# A helical minibinder against a Proteus mirabilis TetR/AcrR regulator

The site on this TetR/AcrR family transcriptional regulator from Proteus mirabilis posed a problem of mixed chemistry. Its helices presented aliphatic side chains and a proline among acidic, basic and neutral polar groups. A binder had to cover the nonpolar patches while leaving the neighbouring charges with either a partner or access to water.

Target sequence: MRECYLLQVKHAVQKLDEVPTYDDKWQELTALFSLCVDHIYQCKNELIPLQEVISVLGWKEWEEIDANILIPRIQHCVDILFAEKQICAYSPAIVVNLIYGFITHIAINLKNEASLPKEACSDFKAIFADFLIGVKQASPQRHHHMA

Starting minibinder, 91 residues: GISEKKLKKYAKKLKKMGLKDIAKAIDAIRKAIKKSKGNKKKLKKDLKKIEKKDLKKAKKEAAKNGSKEALKALADLKYYLNDAKLIVKLN

The two are predicted to dock like this:
């Protein structure tokens, strides 16, 4: 029951470890997102359904475990991009939350739908790539007058 | 996982770069994992202390220094701390 879910969590951690560390953290974010979407889609029929997981653990515990697997990896990538000044326009915390929100929203919707066409998987990846381009290209005017 | 040898090496490098508080925080995580010997309650307690004290000092050092290297080191520290917390939750 609970132990079966924890084994699934350990498997997901191992899957995330398969994404290499890239010097280009944009590439690492792209690889992380692609792995997550592919994993969600591939395991739709094999994984413990989210409703069953939540009924055993409760919403609070599930959210804490799920967020602690993925968010730290995303946070690290975004923080590095911010340190490199490749993300200038937006708060790193908000960017992290939106990326995590994309992944969790996809996971929830795949569980709630009878089927998704395979084009949906490639569309999720394409939209995410456009989101990252937008975050990268946004360059608000820096003003130091307020300092 | 986190390699003790890699953390020790990184902490030494950061000390030589003048990032003493970040290095100390990383070394504290390394020592906490080693000393716990699988005792989850002890590791959880030690990680909370590191987060309250050592991470706070490391954040101040990174902000004051402001360099790319200092900010990247802080990002690494935060990631290692969360990875150590995950060990507690999964084991």
């Amino acid at each position: 029951m609970r132990e079966c879910y924890l084994l699934q969590v350990k498997h997901a951690v191992q899957k995330l470890d398969e994404v290499p560390t890239y010097d280009d953290k944009w590439q690492e974010l792209t690889a992380l997102f692609s792995l997550c979407v592919d994993h969600i889609y591939q395991c739709k029929n094999e994984l413990i359904p989210l409703q069953e997981v939540i009924s055993v653990l409760g919403w609070k515990e599930w959210e804490e475990i799920d967020a602690n697997i993925l968010i730290p990896r995303i946070q690290h990538c975004v923080d590095i991009l911010f340190a490199e000044k490749q993300i200038c326009a937006y708060s790193p915390a908000i960017v992290v939350n939106l990326i995590y929100g994309f992944i969790t929203h996809i996971a929830i919707n795949l569980k709630n739908e009878a089927s998704l066409p395979k084009e949906a998987c490639s569309d999720f990846k394409a939209i995410f790539a456009d989101f990252l381009i937008g975050v990268k290209q946004a360059s608000p005017q820096r003003h130091h007058h307020m300092a | 996982g986190i390699s003790e040898k890699k953390l020790k090496k990184y902490a030494k490098k950061l000390k030589k770069m003048g990032l003493k508080d970040i290095a100390k925080a990383i070394d504290a995580i390394r020592k906490a994992i080693k000393k716990s010997k699988g005792n989850k309650k002890k590791l959880k307690k030690d990680l909370k202390k590191i987060e309250k004290k050592d991470l706070k000092k490391a954040k101040k050092e990174a902000a004051k220094n402001g360099s790319k290297e200092a900010l990247k080191a802080l990002a690494d520290l935060k990631y290692y701390l969360n990875d150590a917390k995950l060990i507690v939750k999964l084991n």

All structures and effects were computed rather than measured, with each outcome drawn from a comparison of predicted interfaces. A script chose the replacements, and each variant was built on and compared with the working design, meaning the best design up to that point.

In the starting model, the binder met the target through its fourth helix. Binder Lys68, Leu71 and Lys72 lay at one end, by target Ile80, Ala83 and Glu84. In the middle, binder Ala75, Asp76, Lys78, Tyr79 and Asn82 faced the target stretch from Pro72 to Ile80. At the other end, binder Leu86 and Leu90 reached target Val9, Val13 and Asn68.

## The target helix from Pro72 to Glu84

Replacing binder Lys72 with Gln was predicted to compromise binding severely. The lysine had rested against target Ile80 and Glu84 and formed a salt bridge with the latter, whereas the variant could not be placed reliably on the target. Glutamine is shorter and neutral, so loss of the charge pair was a plausible cause. The starting sequence remained the working design.

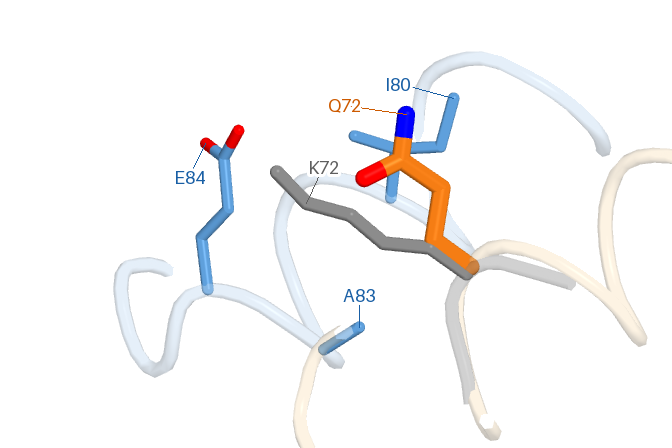
Binder Lys72 to Gln, with the old side chain in gray, the new one in orange, and target Ile80, Ala83 and Glu84 in blue. These views use one predicted model apiece and draw its polar contacts as dashes; the text counts only contacts that most of the models share.

When the binder took on Tyr79 to His, its modelled engagement with the target was impaired. Tyrosine had spanned target Pro72, Arg73 and His76, while the smaller ring reached only His76. New contacts appeared elsewhere, from binder Lys68, Lys72 and Ala75 to target Lys85, Ala83 and Asp79 respectively, but they apparently did not make up for the lost coverage.

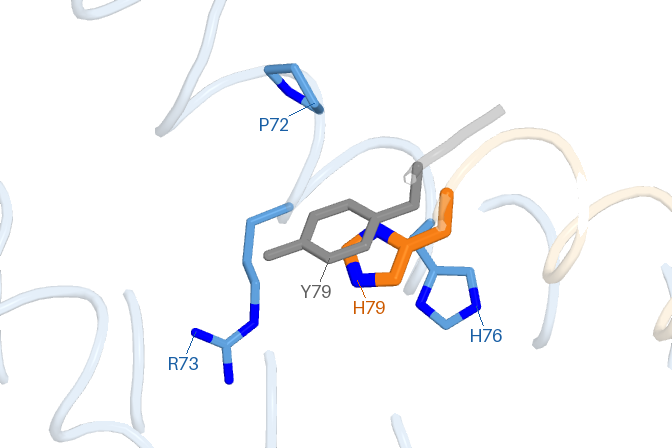
Binder Tyr79 to His beside target Pro72, Arg73 and His76.

The variant combining binder Lys72 to Gly and Leu90 to Ala seemed, in the prediction, to bind far less strongly than the working design. No dependable binding arrangement emerged. Glycine removed the side chain that had met target Ile80 and Glu84, and it also tends to destabilize helices, while alanine shortened the residue that had touched target Val9. Their separate effects could not be distinguished.

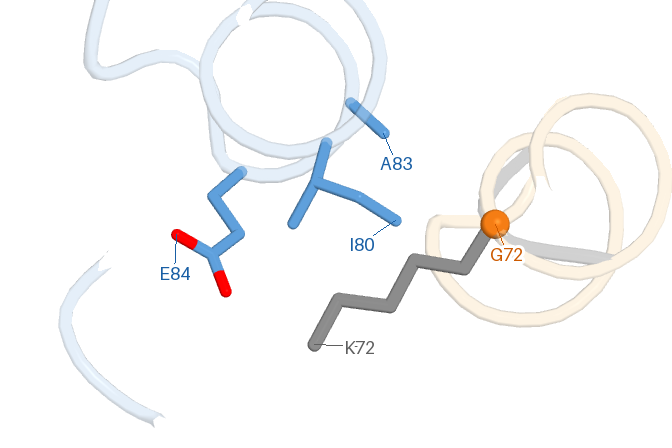
Binder Lys72 to Gly, laid onto the earlier design's pose, with target Ile80, Ala83 and Glu84.

Under binder Ala75 to Val, the computed interface became weaker. Alanine had sat against target Ile80, and valine touched both Ile80 and Asp79. However, binder Leu71 lost its contact with target Ala83, and binder Lys78 lost its salt bridge to target Asp79. The branched side chain may have wedged the helices apart, gaining a local contact at its neighbours' expense.

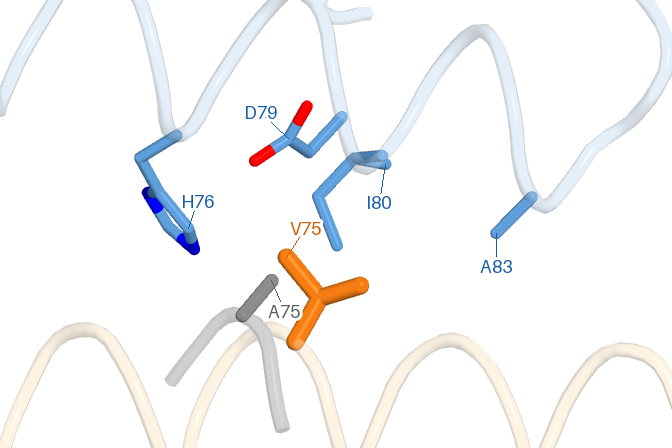
Binder Ala75 to Val among target His76, Asp79, Ile80 and Ala83.

The binder variant Ala75 to Gln was predicted to perform far worse than the working design. Where alanine had fitted against target Ile80, the glutamine variant gave no trustworthy complex to inspect. Together with the valine result, this suggested that the helices approached too closely here for a larger side chain, whether polar or nonpolar.

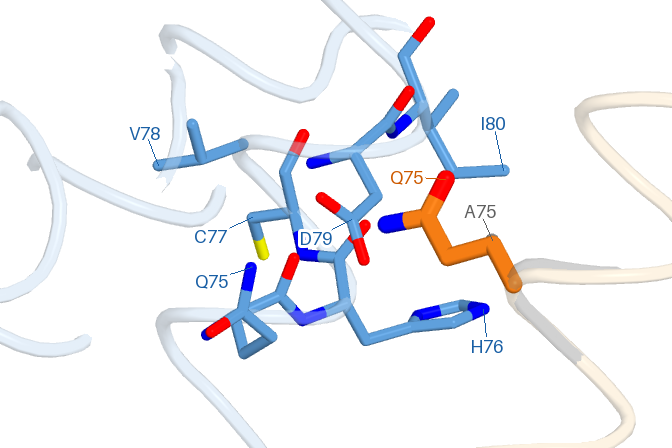
Binder Ala75 to Gln, overlaid on the earlier design's pose, with the target stretch from Gln75 to Ile80.

With binder Lys68 to Tyr and Lys78 to Leu together, predicted binding was much weaker than for the working design. Binder Lys68 had leaned on target Glu84, and binder Lys78 had paired with target Asp79; the variant's position on the target was uncertain. Removing positive charge opposite these acidic residues could explain the loss, although neither replacement was tested alone.

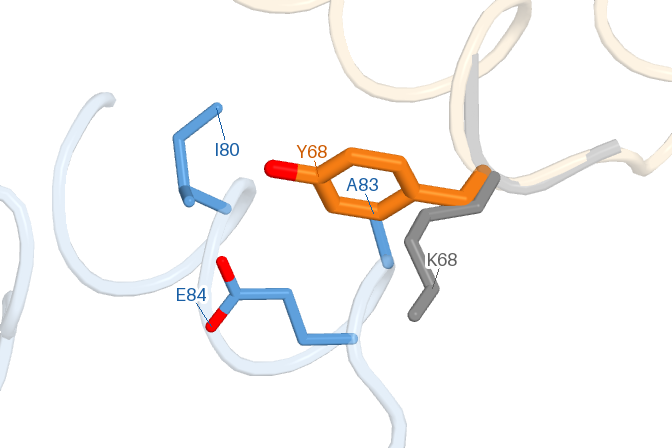
Binder Lys68 to Tyr, placed on the earlier design's pose, near target Ile80, Ala83 and Glu84.

## A binder loop and the face of the fourth helix

Replacing binder Lys37 with Gly was expected to leave binding essentially untouched. This loop position made no persistent contact with the target before or after, and loops generally accommodate glycine more readily than helices do. The replacement was not carried forward.

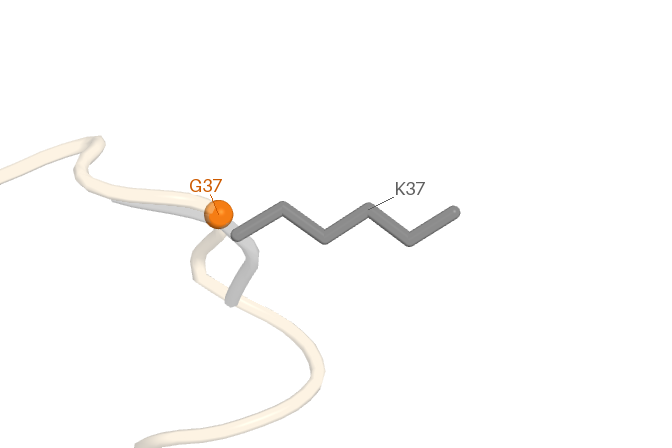
Binder Lys37 to Gly, with no target residue near enough to be drawn.

When the binder took on Tyr79 to Glu and Lys89 to Tyr, its predicted engagement was greatly impaired. Binder Tyr79 had covered target Pro72, Arg73 and His76, while binder Lys89 had only grazed target Glu64 and Asn68. The variant had no reliable docking geometry. Losing the aromatic ring was a reasonable suspect, given the histidine result, but the new tyrosine could also have contributed.

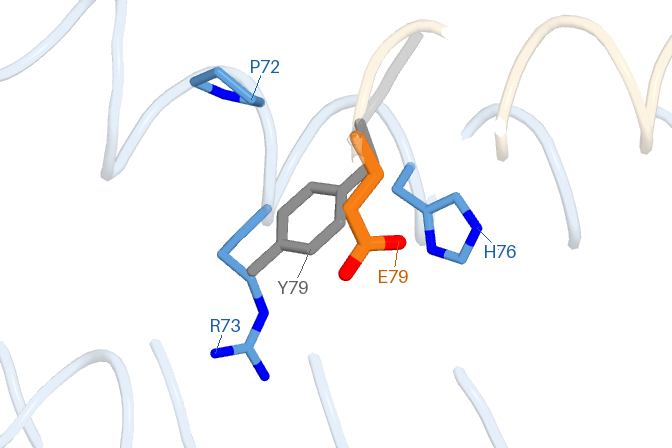
Binder Tyr79 to Glu with target Pro72, Arg73 and His76.

The binder variant Lys72 to Leu appeared, by computation, to bind far less strongly than the working design. Leucine might in principle have suited target Ile80, but it could not reproduce lysine's salt bridge to target Glu84, and no convincing complex was obtained. Nonpolar bulk alone seemed a poor substitute for a flexible chain with a charged tip.

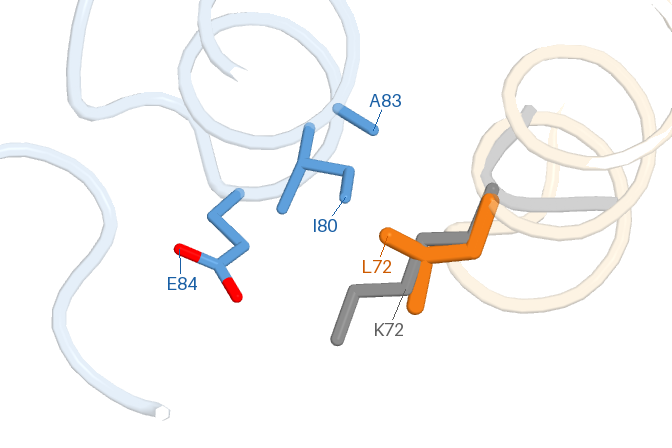
Binder Lys72 to Leu beside target Ile80, Ala83 and Glu84.

Under binder Asn82 to Ile and Leu86 to Ile, the modelled interface weakened. Binder position 82 still touched target Pro72. Binder position 86 kept target Asn68 but exchanged Val13 for Ile69, and the salt bridge from binder Lys78 to target Asp79 disappeared. Isoleucine branches close to the backbone and may have altered how the helix sat, though the effect could not be assigned to either replacement.

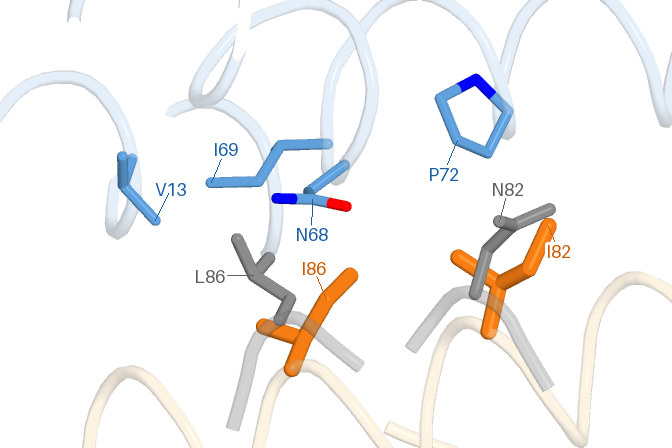
Binder Asn82 to Ile and Leu86 to Ile with target Val13, Asn68, Ile69 and Pro72.

The binder variant Lys72 to Ser performed worse than the working design in the prediction. Serine merely brushed target Ile80 and Ala83, and the salt bridge to target Glu84 was gone, although binder Ala75 gained a contact with target Asp79. Every replacement of this lysine had removed its charge, consistent with a role for the ion pair. The contacts did not explain why serine cost less than glutamine or leucine.

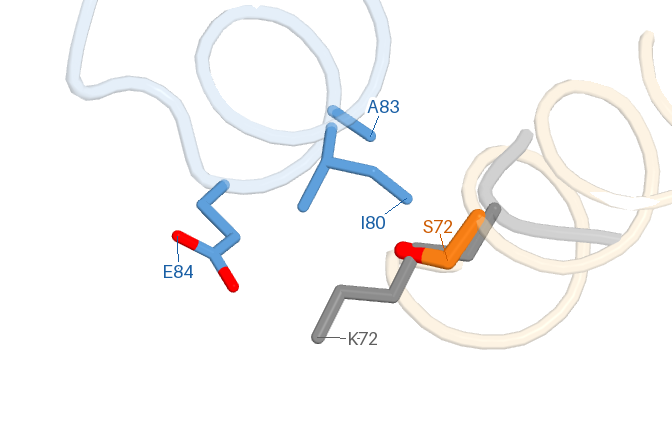
Binder Lys72 to Ser near target Ile80, Ala83 and Glu84.

For binder Leu71 to Val, computed binding was much weaker than that of the working design. Leucine had reached target Ala83, whereas the valine variant could not be positioned with confidence. Valine is also hydrophobic, but it is shorter and less favourable in a helix, so reach or helix stability may have mattered.

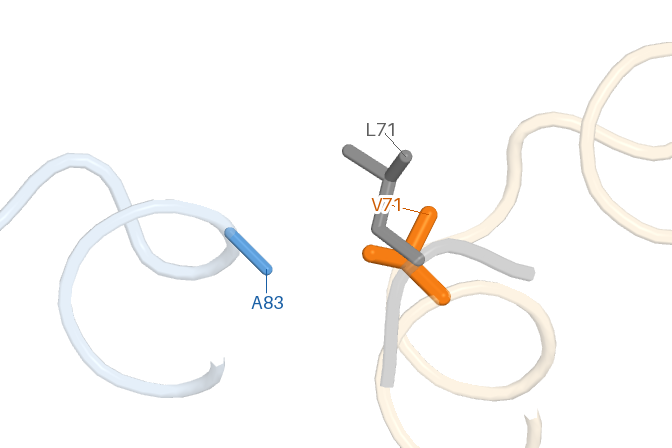
Binder Leu71 to Val opposite target Ala83.

Making binder Lys68 to Asn and Tyr79 to Trp together was predicted to compromise binding. Tryptophan retained tyrosine's contacts with target Pro72, Arg73 and His76. Asparagine only skimmed target Ala83, Glu84 and Lys85, where lysine had rested on Glu84. Binder Leu86 picked up target Ile69, but binder Lys78 lost its salt bridge to target Asp79. Either the shorter side chain or the larger ring could have shifted the helix.

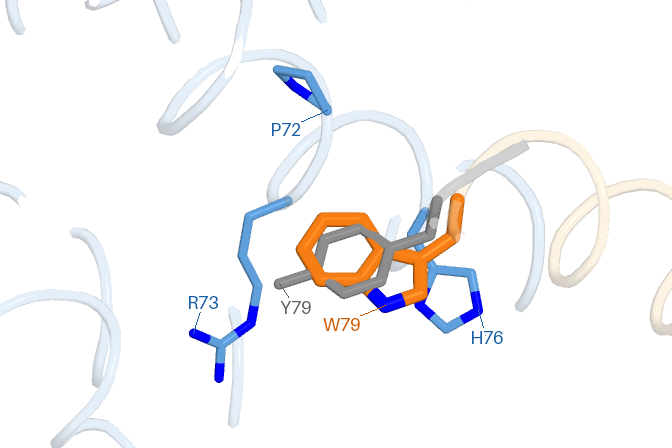
Binder Tyr79 to Trp beside target Pro72, Arg73 and His76.

When the binder took on Leu71 to Phe and Tyr79 to Ile, its expected engagement was severely impaired. No credible bound arrangement remained in which to follow the former contacts with target Ala83 and with Pro72, Arg73 and His76. One replacement added bulk at the edge and the other removed a flat ring from the centre, and either could have spoiled the fit. The working design was still the starting sequence.

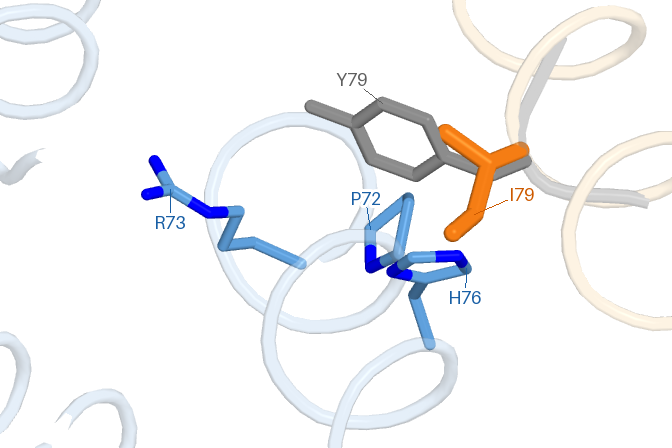
Binder Tyr79 to Ile, superimposed on the earlier design's pose, with target Pro72, Arg73 and His76.

## The surface around target Asn68

The variant with binder Lys85 to Gln and Lys89 to Leu seemed, as modelled, to bind more strongly than the working design. Binder position 85 had no lasting target contact in either form. At binder position 89, lysine had scarcely reached target Glu64 and Asn68, whereas leucine settled against Ile65 and Asn68. The added nonpolar packing offered a plausible explanation, but neither replacement was isolated, and removing either charge might also have mattered. Both were carried into the new working design.

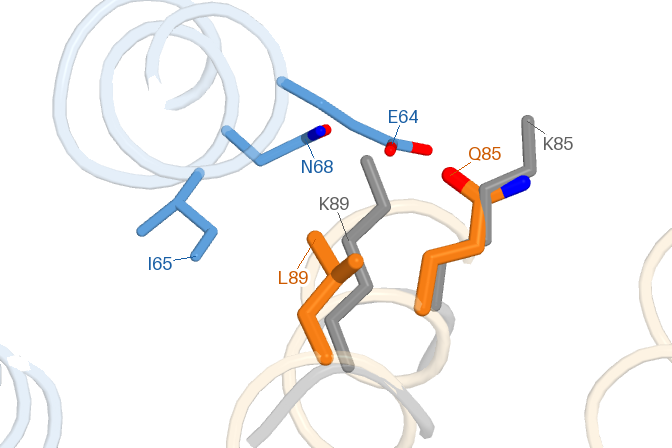
Binder Lys85 to Gln and Lys89 to Leu with target Glu64, Ile65 and Asn68.

Under binder Leu86 to Gln, the predicted interface became weaker than that of the updated working design. Leucine had bridged target Val13 and Asn68, while glutamine touched Asn68 and Ile69. The earlier variant with isoleucine here had made the same exchange of partners, which suggested that hydrophobic contact with target Val13 was worth keeping. Leucine was retained.

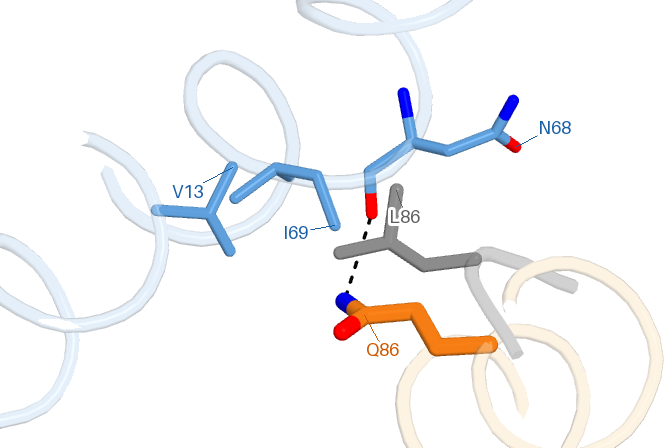
Binder Leu86 to Gln among target Val13, Asn68 and Ile69.

The binder variant Asn82 to Ser was predicted to perform better than the working design. In that design, asparagine had touched target Pro72 and formed a hydrogen bond to target Asn68. Serine kept only the proline contact, so the contacts alone did not explain the gain. A smaller side chain may have fitted more easily against the rigid proline ring, and an exposed hydrogen bond often adds little because water competes for it. Ser82 joined the working design.

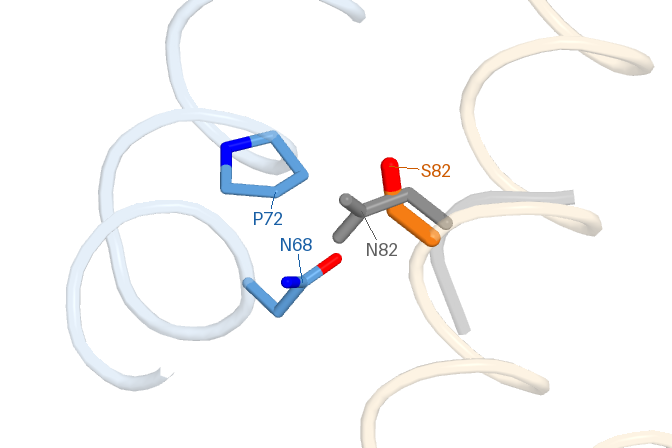
Binder Asn82 to Ser beside target Asn68 and Pro72.

## The binder's second helix and adjoining loop

With binder Ser36 to Ala and Lys37 to Gly, computed binding was about the same as for the working design. Neither the helical position nor the adjacent loop position held a stable target contact before or after. This agreed with the earlier result for Lys37 to Gly alone, and the pair was not adopted.

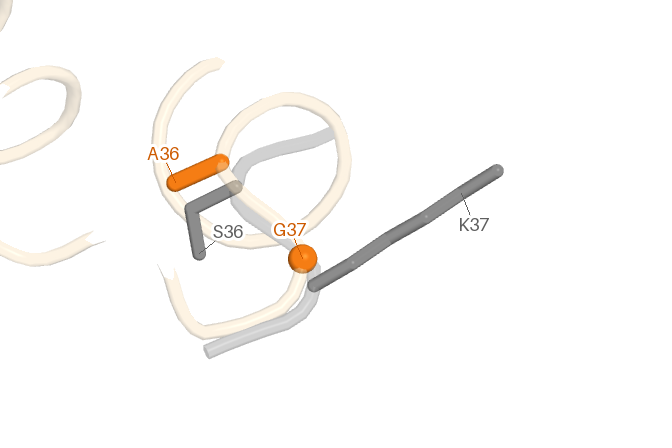
Binder Ser36 to Ala and Lys37 to Gly, with no target residue close enough to appear.

## The interface as a whole

The best design overall carried binder Asn82 to Ser, Lys85 to Gln and Lys89 to Leu. It was predicted to bind far better than the starting design, and its interface was modelled with confidence.

Final sequence: GISEKKLKKYAKKLKKMGLKDIAKAIDAIRKAIKKSKGNKKKLKKDLKKIEKKDLKKAKKEAAKNGSKEALKALADLKYYLSDAQLIVLLN

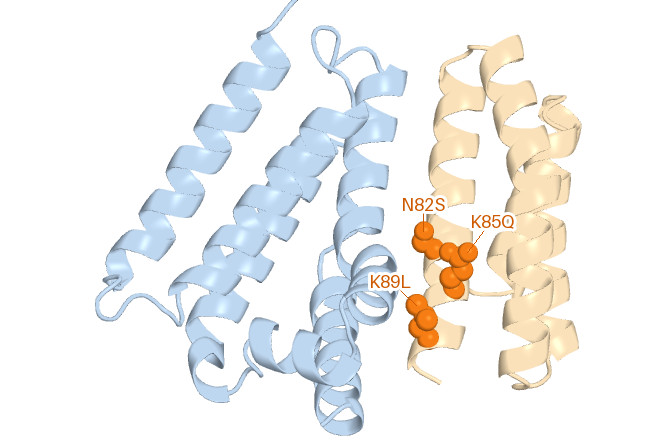
The whole final complex, with the target in pale blue, the binder in pale orange and the side chains that differ from the start as orange spheres.

The final model kept the starting contacts and extended them. Binder Leu89 lay against target Glu64, Ile65 and Asn68, and binder Tyr79 added a hydrogen bond to target Arg73. Binder Leu90 touched target Lys10 as well as Val9 and made a backbone hydrogen bond to Lys10.

For this target, the predictions favoured a binder helix with lysines opposite the acidic residues Asp79 and Glu84 and closely sized side chains between and beyond them. Single replacements gave the clearest support to binder Lys72 against target Ile80 and Glu84, a leucine at binder position 71 reaching target Ala83, and a small alanine at binder position 75 against target Ile80. They also favoured the broad ring of binder Tyr79 across target Pro72, Arg73 and His76, a compact Ser82 beside target Pro72, and Leu86 reaching target Val13.

Support for binder Lys68, Lys78, Leu89 and Leu90 was less direct, resting on contacts and paired replacements, and the hydrogen bond from binder Asp76 to target His76 was never tested by replacement. On the binder, the predictions argued against removing the charge at position 72, enlarging position 75, shrinking positions 71 or 79, or making position 86 polar. They favoured keeping that core intact while extending nonpolar contact toward target Ile65.